A binder for this site has to reconcile two kinds of chemistry: a nonpolar patch of valine and alanine, and beside it the opposite charges of an aspartate and arginines, mostly on helices bordered by short loops. Covering the patch pushes water away, and any polar group buried along with it needs a new partner.

The target was a phage repressor protein from Veillonella, possibly a single domain of it: MDVQALKAKILSCGYNIVEFSDRVGIDRSTFYRRLDKDGNNFTIEEALRIKAVLSLTDSEAYSIFLSK

The starting binder was a nanobody, numbered here sequentially along its chain: QVQLQESGGGLVQAGGSLRLSCAASGHTLIIVATGWFRQAPGKEREFVGAILIFSGRTSYADSVKDRFTISRDNAKNTVYLEMNNLKPEDTAVYYCAALKGGRGDDSDPSSYAYWGQGTQVTVSS

Folding the sequences together gives this model.
Amino acid sequence: MDVQALKAKILSCGYNIVEFSDRVGIDRSTFYRRLDKDGNNFTIEEALRIKAVLSLTDSEAYSIFLSK
Amino acid sequence: QVQLQESGGGLVQAGGSLRLSCAASGHTLIIVATGWFRQAPGKEREFVGAILIFSGRTSYADSVKDRFTISRDNAKNTVYLEMNNLKPEDTAVYYCAALKGGRGDDSDPSSYAYWGQGTQVTVSS
């Protein structure tokens, strides 16, 4: 997945990572580990929550989670 | 695309309890928070409390803290407001509201995109 695009989108929506992790219901330390591991460890449920909290379009979600 | 339906309102004596329900239907996957608001005649809508759908974290207005509890059943797409030790000043129409994604103030009614029709709660002295 594209971790840099995800980080950029989180910040552009006005979140810091602590606030964002609370909104998606992912423990802070877990969320940092997922970002540090090229995002490969996000579950489908976590990706859907991220899509909801960021109001991602289907195309944006595909570009972030399902591309290279 | 999201519909909200409140239920559980009614008449209760002071000191009594009620449990309100907010059932969500439609495209519920976009709901990230549910808030409860109330409006007494001649007053502005007042924040009661909110729950973040994914974390379960709750927040409350000071006037209801320790008396009201918000909970969720995500399998049923339903949020509850348990109201205990009710007072005549709790008399109002109670609304549930849904926040979709994007950053907003959970206590500000303008942050909420979807609203129920309201349920009346009347607390007699």
């Amino acid at each position: 997945m594209d971790v840099q695009a995800l980080k950029a989108k989180i910040l552009s929506c006005g979140y810091n990572i602590v606030e964002f992790s609370d909104r998606v219901g992912i423990d802070r330390s877990t969320f940092y580990r997922r970002l540090d591991k090229d995002g490969n460890n996000f579950t489908i449920e976590e990706a859907l929550r991220i899509k909801a909290v960021l109001s991602l379009t289907d195309s944006e979600a595909y570009s972030i989670f399902l591309s290279k | 695309q999201v519909q909200l339906q409140e239920s559980g309102g009614g008449l209760v004596q002071a000191g009594g309890s009620l449990r309100l329900s907010c059932a969500a239907s439609g495209h519920t996957l976009i709901i990230v928070a549910t808030g409860w608001f109330r409006q007494a005649p001649g007053k502005e809508r007042e924040f009661v409390g909110a729950i973040l759908i994914f974390s379960g974290r709750t927040s409350y207005a000071d006037s209801v803290k320790d008396r009201f509890t918000i909970s969720r059943d995500n399998a049923k797409n339903t949020v509850y407001l348990e109201m205990n030790n009710l007072k005549p000043e709790d008399t109002a129409v109670y609304y549930c509201a849904a926040l979709k994604g994007g950053r907003g103030d959970d206590s500000d009614p303008s942050s909420y995109a979807y609203w129920g029709q309201g349920t009346q709660v009347t607390v007699s002295s």

All structures and outcomes came from computation, and none was measured in an experiment. Each candidate was built on the best design so far, the incumbent, and ranked against it. Swaps always refer to binder residues.

## Candidate 1: CDR2 and CDR3

F54M, S55N and G102Y together ranked far worse. The binder's Phe54 had rested against the target's Val24, Arg49, Ala52 and Val53, while its Ser55 hydrogen-bonded to the backbone of target Asp22, and its Gly102 backbone to target Tyr15 and Val53. The variant had no reliable pose, and the three effects could not be separated.

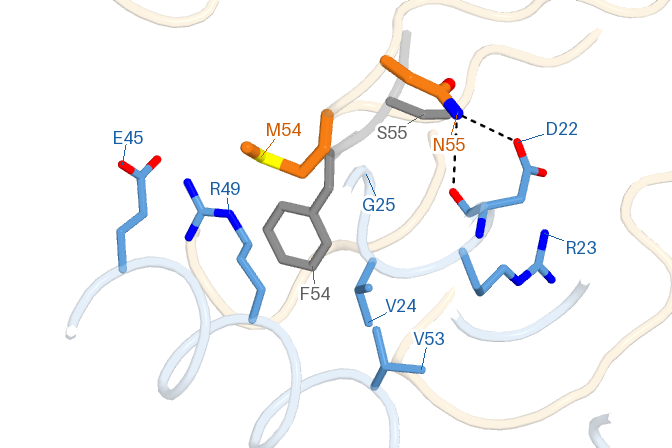
F54M and S55N near target Asp22, Val24, Arg49 and Val53, with old side chains gray, new ones orange and target residues blue. In every panel, a dashed line is a polar contact in that particular model; a bond that most other predictions lack is treated as absent in the text.

## Candidate 2: position 57

R57S ranked better and became the incumbent. In CDR2, a salt bridge to target Asp22 gave way to a serine hydrogen bond. Binder Leu52 and Ser55 gained packing against Asp22, and Phe54 against target Arg23, although binder Arg103 left target Glu19. The shorter side chain probably let the loop settle closer.

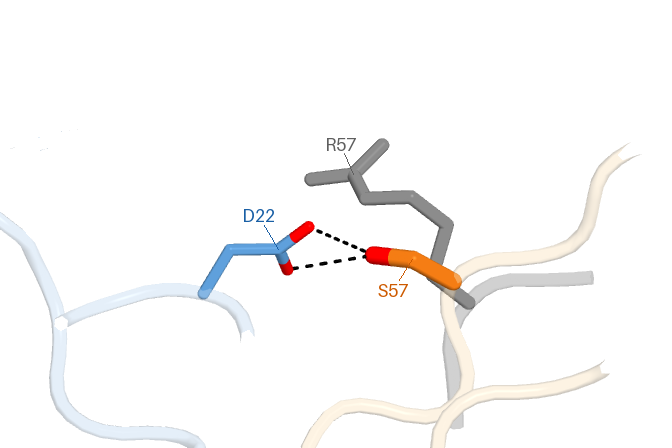
R57S beside target Asp22.

## Candidate 3: CDR2 and CDR3

Combining S57R, G102F and R103V gave a far worse ranking and no dependable pose. The swaps undid the new serine, added a ring where the binder's backbone met the target, and removed the arginine lying against target Cys13. The starting design had docked with Arg57, so the CDR3 swaps were the likelier cause.

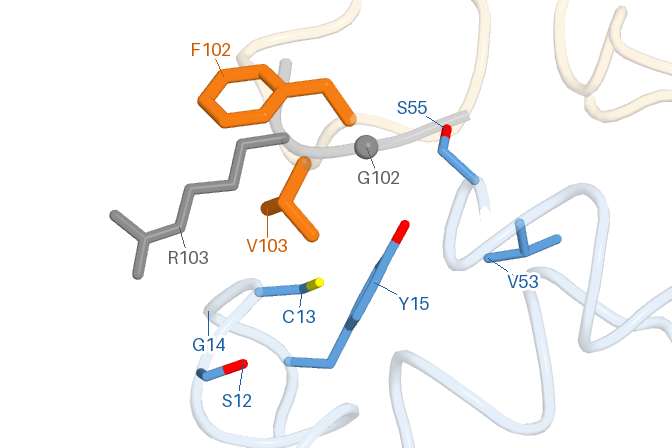
G102F and R103V near target Cys13, Tyr15 and Val53.

## Candidate 4: CDR2 and CDR3

With L52D, S55N and G101M, the design ranked far worse and could not be placed with confidence. Binder Leu52 had covered target Asp22 and Arg23, binder Ser55 had bonded to Asp22, and the Gly101 backbone to the target's own Ser55. A new carboxylate near Asp22 may have been repelled, but that swap was not isolated.

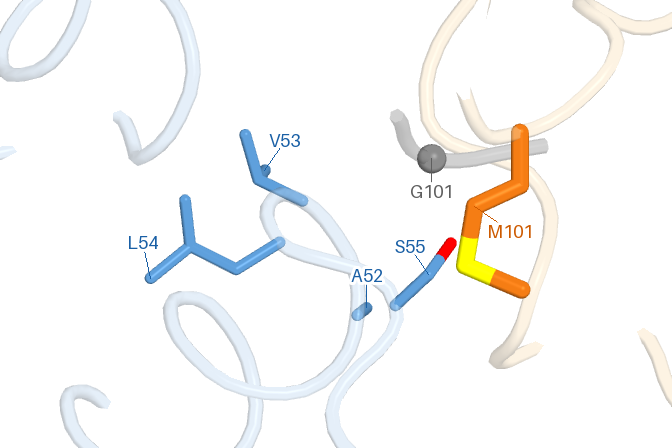
G101M near target Ala52, Val53 and Ser55, with the variant laid onto the earlier pose.

## Candidate 5: CDR1 and CDR3

V32N, G101S and D106Q ranked far worse as a set, leaving the pose uncertain. Binder Val32 had offered a nonpolar surface to target Ala52 and Val53, and binder Asp106 a salt bridge to target Arg23. The amides supplied neither that surface nor that charge, and Gly101 changed too, so the cause remained open.

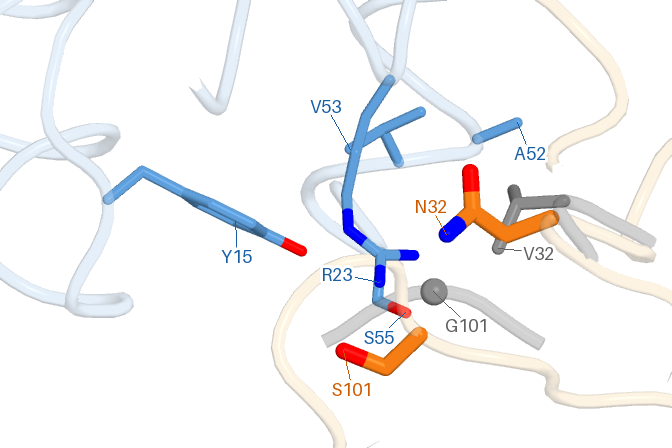
V32N and G101S near target Ala52, Val53 and Ser55, overlaid on the earlier pose.

## Candidate 6: position 101

G101L alone ranked far worse. The glycine had hydrogen-bonded to target Ser55 through its backbone, and with leucine no convincing pose emerged. Leucine has the same backbone atoms, so crowding or the loss of a glycine-friendly loop shape seemed the likely explanation.

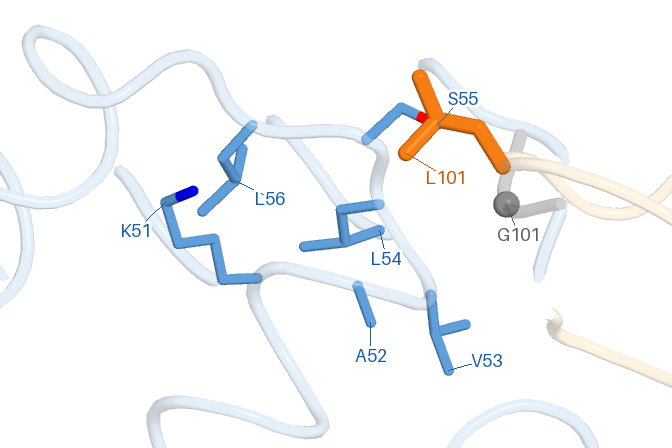
G101L near target Ala52 through Leu56, superposed on the earlier pose.

## Candidate 7: position 102

The neighboring swap, G102V, ranked far worse. Valine kept the backbone-to-backbone hydrogen bond with target Val53, but the bond to target Tyr15 disappeared, the pose shifted, and binder Gly101 let go of target Ser55. A branched side chain apparently disturbed the loop's close approach.

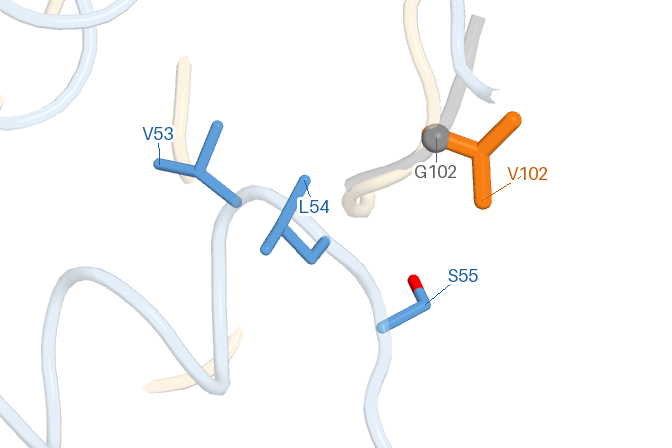
G102V beside target Val53, Leu54 and Ser55.

## Candidate 8: position 103

R103F produced a far worse ranking. This CDR3 arginine had lain against target Cys13, and the phenylalanine variant had no trustworthy pose. A rigid ring may have been a poor substitute for a flexible chain with a polar tip at this edge of the site.

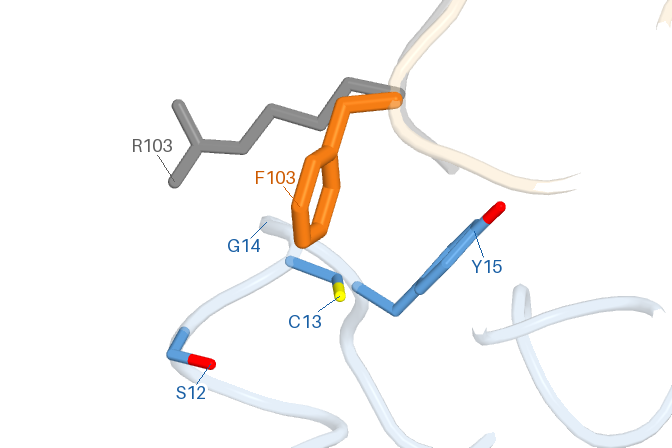
R103F near target Ser12, Cys13 and Gly14, laid onto the earlier pose.

## Candidate 9: position 54

With F54E the design ranked far worse. The CDR2 ring had nestled among target Arg23, Val24, Arg49, Ala52 and Val53; with glutamate, the docking became uncertain. The nearby arginines evidently did not make up for placing a charge against nonpolar residues.

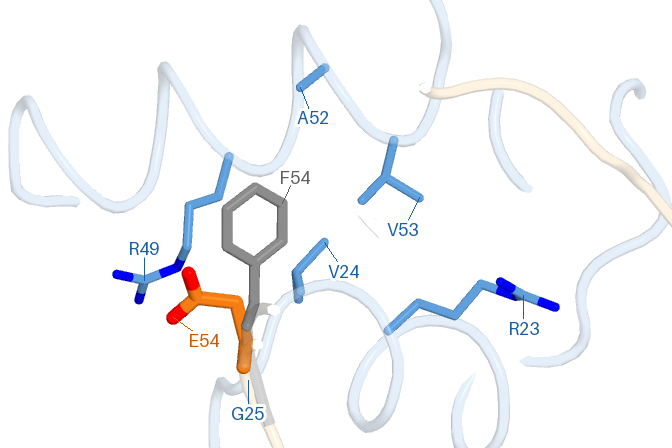
F54E among target Arg23, Val24, Arg49 and Val53.

## Candidate 10: position 54

F54L also ranked far worse and gave no reliable pose. Leucine preserved the nonpolar character, so hydrophobicity alone appeared insufficient. The breadth and flatness of phenylalanine probably allowed it to span the target's valines and arginine side chains.

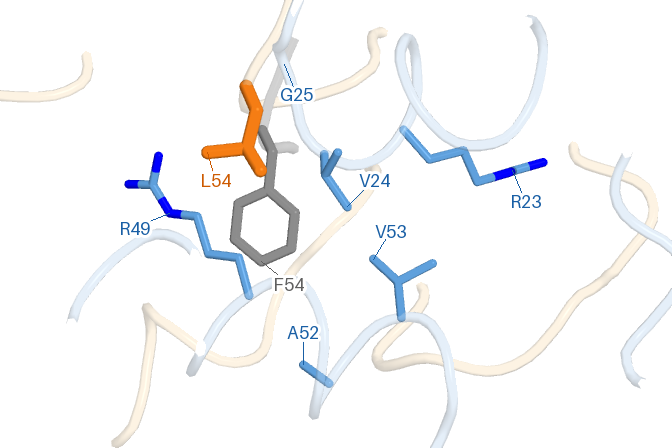
F54L among target Arg23, Val24, Arg49 and Val53.

## Candidate 11: all three CDRs

The combination of V32A, F54H and G102N ranked far worse, with no credible placement. Alanine offered less surface to target Ala52 and Val53, histidine was smaller and more polar than the original ring, and asparagine added bulk at the backbone contact. Any of these could have been responsible.

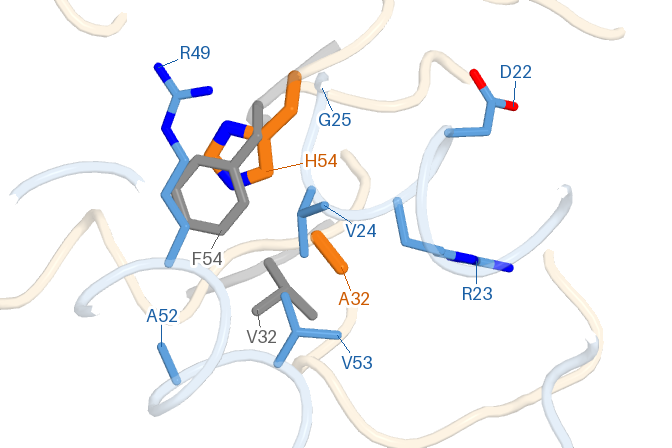
F54H and V32A near target Val24, Arg49, Ala52 and Val53.

## Candidate 12: CDR2 and CDR3

F54D, L99Q and G101Y left the design ranked far worse and its pose unresolved. Binder Leu99 had only grazed target Arg23. The other swaps replaced the well-packed ring and the glycine bonded to target Ser55, both already sensitive to single changes, so little was learned about Gln99.

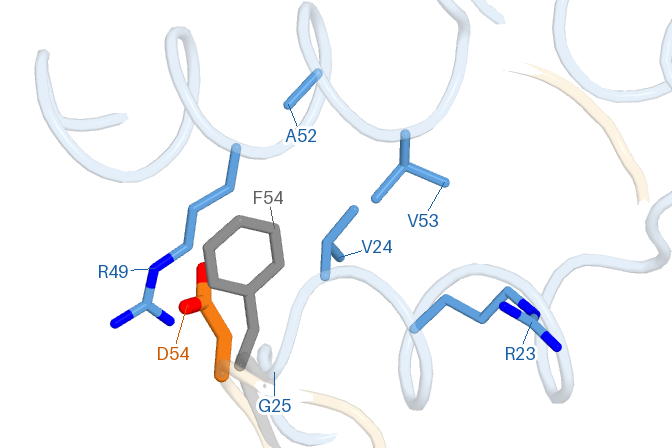
F54D near target Val24, Arg49 and Val53, overlaid on the earlier pose.

## Candidate 13: position 55

S55T ranked far worse. The binder's serine had hydrogen-bonded to both the backbone and side chain of target Asp22, whereas threonine only brushed Asp22 and Gly25. Binder Leu52 lost its packing on Asp22 and Arg23, and Phe54 left Arg23. The extra methyl group seemed to wedge CDR2 away.

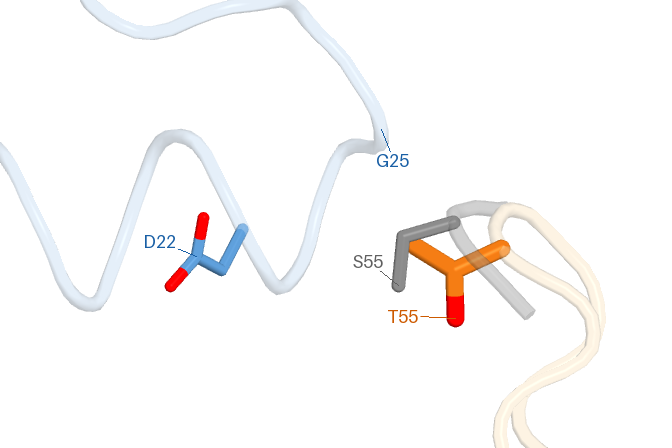
S55T beside target Asp22 and Gly25.

## Candidate 14: all three CDRs

L29V, I53T and L99E ranked better, and all three were carried forward. Binder Glu99 formed a salt bridge with target Arg23, and binder Ile30 came to rest on target Ala52. The binder's Val29 and Thr53 made no lasting target contact. Meanwhile, Phe54 lost its packing on Arg23 and Ala52, and Gly101 its bond to target Ser55. No single swap could be credited.

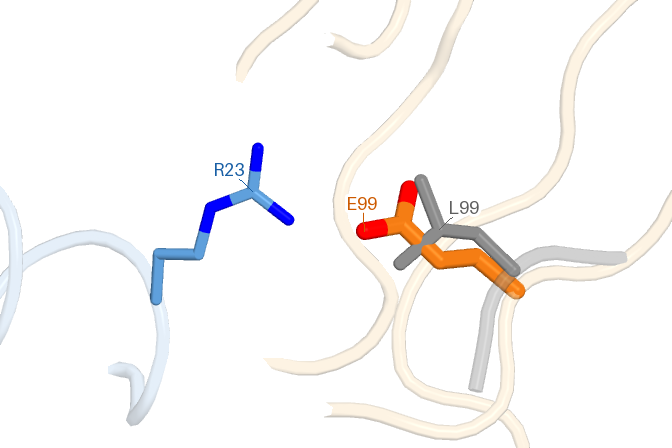
L99E beside target Arg23.

## Candidate 15: position 99

E99R ranked better still and took over as incumbent. The salt bridge was replaced by a like charge close to target Arg23, while binder Arg103 gained a hydrogen bond to the backbone of target Ser12. The local contacts did not explain the gain, though CDR3 may have rearranged slightly. The Glu99 salt bridge had proved dispensable.

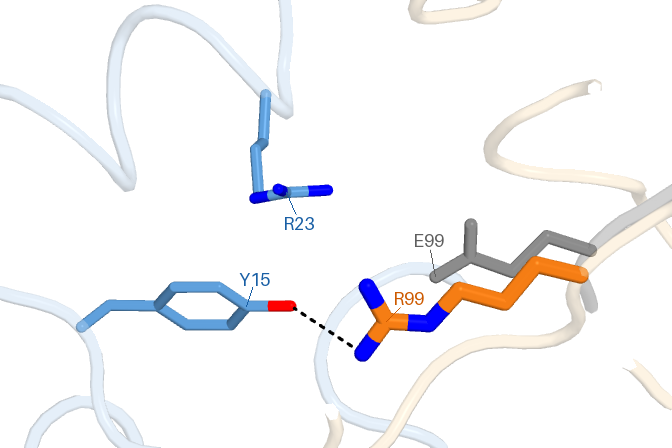
E99R near target Tyr15 and Arg23.

## Candidate 16: position 32

For V32R the ranking was far worse. The CDR1 valine had sat on target Ala52 and Val53, but the arginine lay against target Tyr62 in a different pose. The nonpolar patch probably could not accommodate a long, charged side chain.

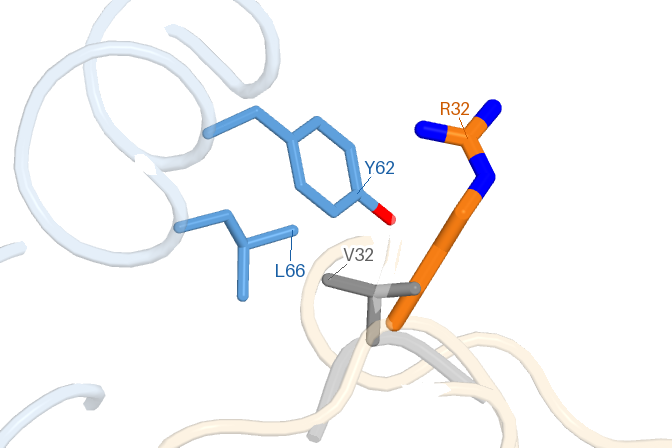
V32R near target Tyr62 and Leu66, with the old binder laid onto the new pose.

## Candidate 17: position 102

G102T ranked worse. The glycine's backbone bond to target Val53 was lost, and threonine made only glancing contact with target Tyr15, Val53 and Ser55. Binder Gly101 regained its bond to target Ser55, which did not compensate. As with valine, branching seemed to hinder a close fit.

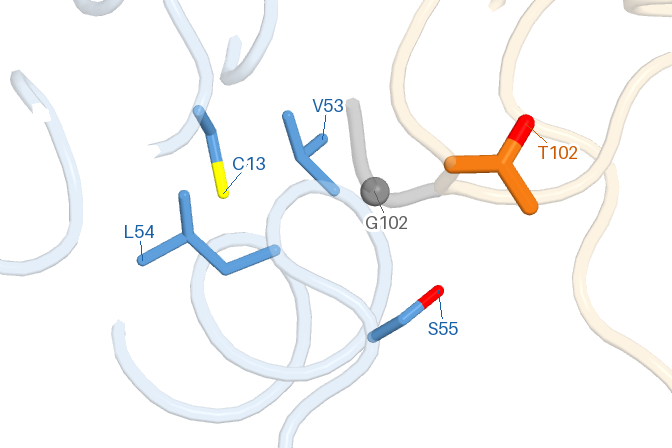
G102T near target Cys13, Val53 and Ser55.

## Candidate 18: CDR1 and CDR3

Together, I30L, G101A and R103L ranked far worse and yielded no dependable pose. Binder Ile30 had packed against target Ala52, and Gly101 had skimmed target Ala52, Val53 and Ser55. Leucine at 103 could not reproduce arginine's hydrogen bond to target Ser12, but the separate effects were unknown.

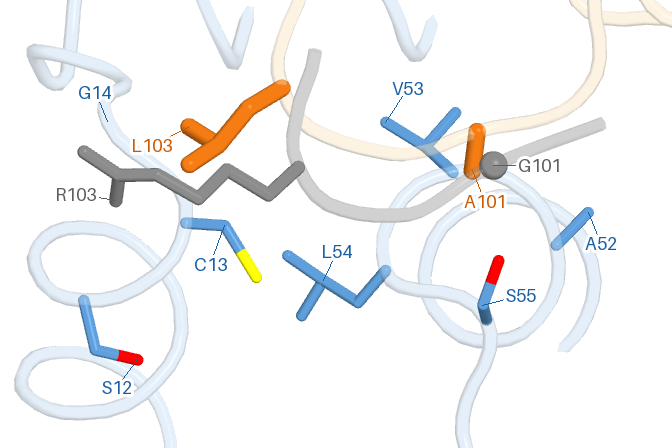
G101A and R103L near target Ser12, Cys13, Val53 and Ser55.

## What the target wants

The best design was candidate 15, carrying L29V, I53T, R57S and L99R. It ranked far better than the start, and its predicted interface was confident.

Its sequence was: QVQLQESGGGLVQAGGSLRLSCAASGHTVIIVATGWFRQAPGKEREFVGAILTFSGSTSYADSVKDRFTISRDNAKNTVYLEMNNLKPEDTAVYYCAARKGGRGDDSDPSSYAYWGQGTQVTVSS

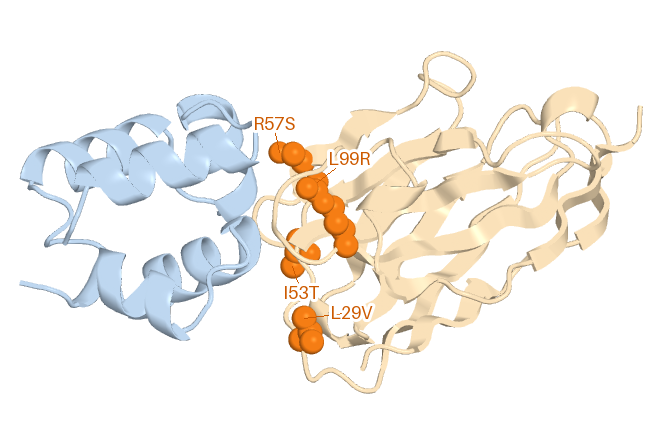
The final complex, with the target pale blue, the binder pale orange and side chains that differ from the start as orange spheres.

The predictions favored nonpolar cover for the target's hydrophobic patch: binder Phe54 across Arg23, Val24, Arg49 and Val53, Val32 on Ala52 and Val53, and Ile30 on Ala52. Around target Asp22 they favored small hydrogen-bonding serines at binder positions 55 and 57, with Leu52 packed alongside.

In CDR3, they favored glycine at 101 and 102, the latter pairing backbones with target Val53, and Arg103 reaching target Ser12 and Cys13. Binder Asp106 kept its salt bridge to target Arg23 but was never tested alone. At 99, arginine outranked glutamate for reasons that remained unclear.

The changes to avoid, by these predictions, were leucine or an acid at 54, arginine at 32, a ring at 103, and added bulk at 55, 101 or 102. Close fit appeared to matter more than charge pairing, since two swaps that gave up a salt bridge each ranked better.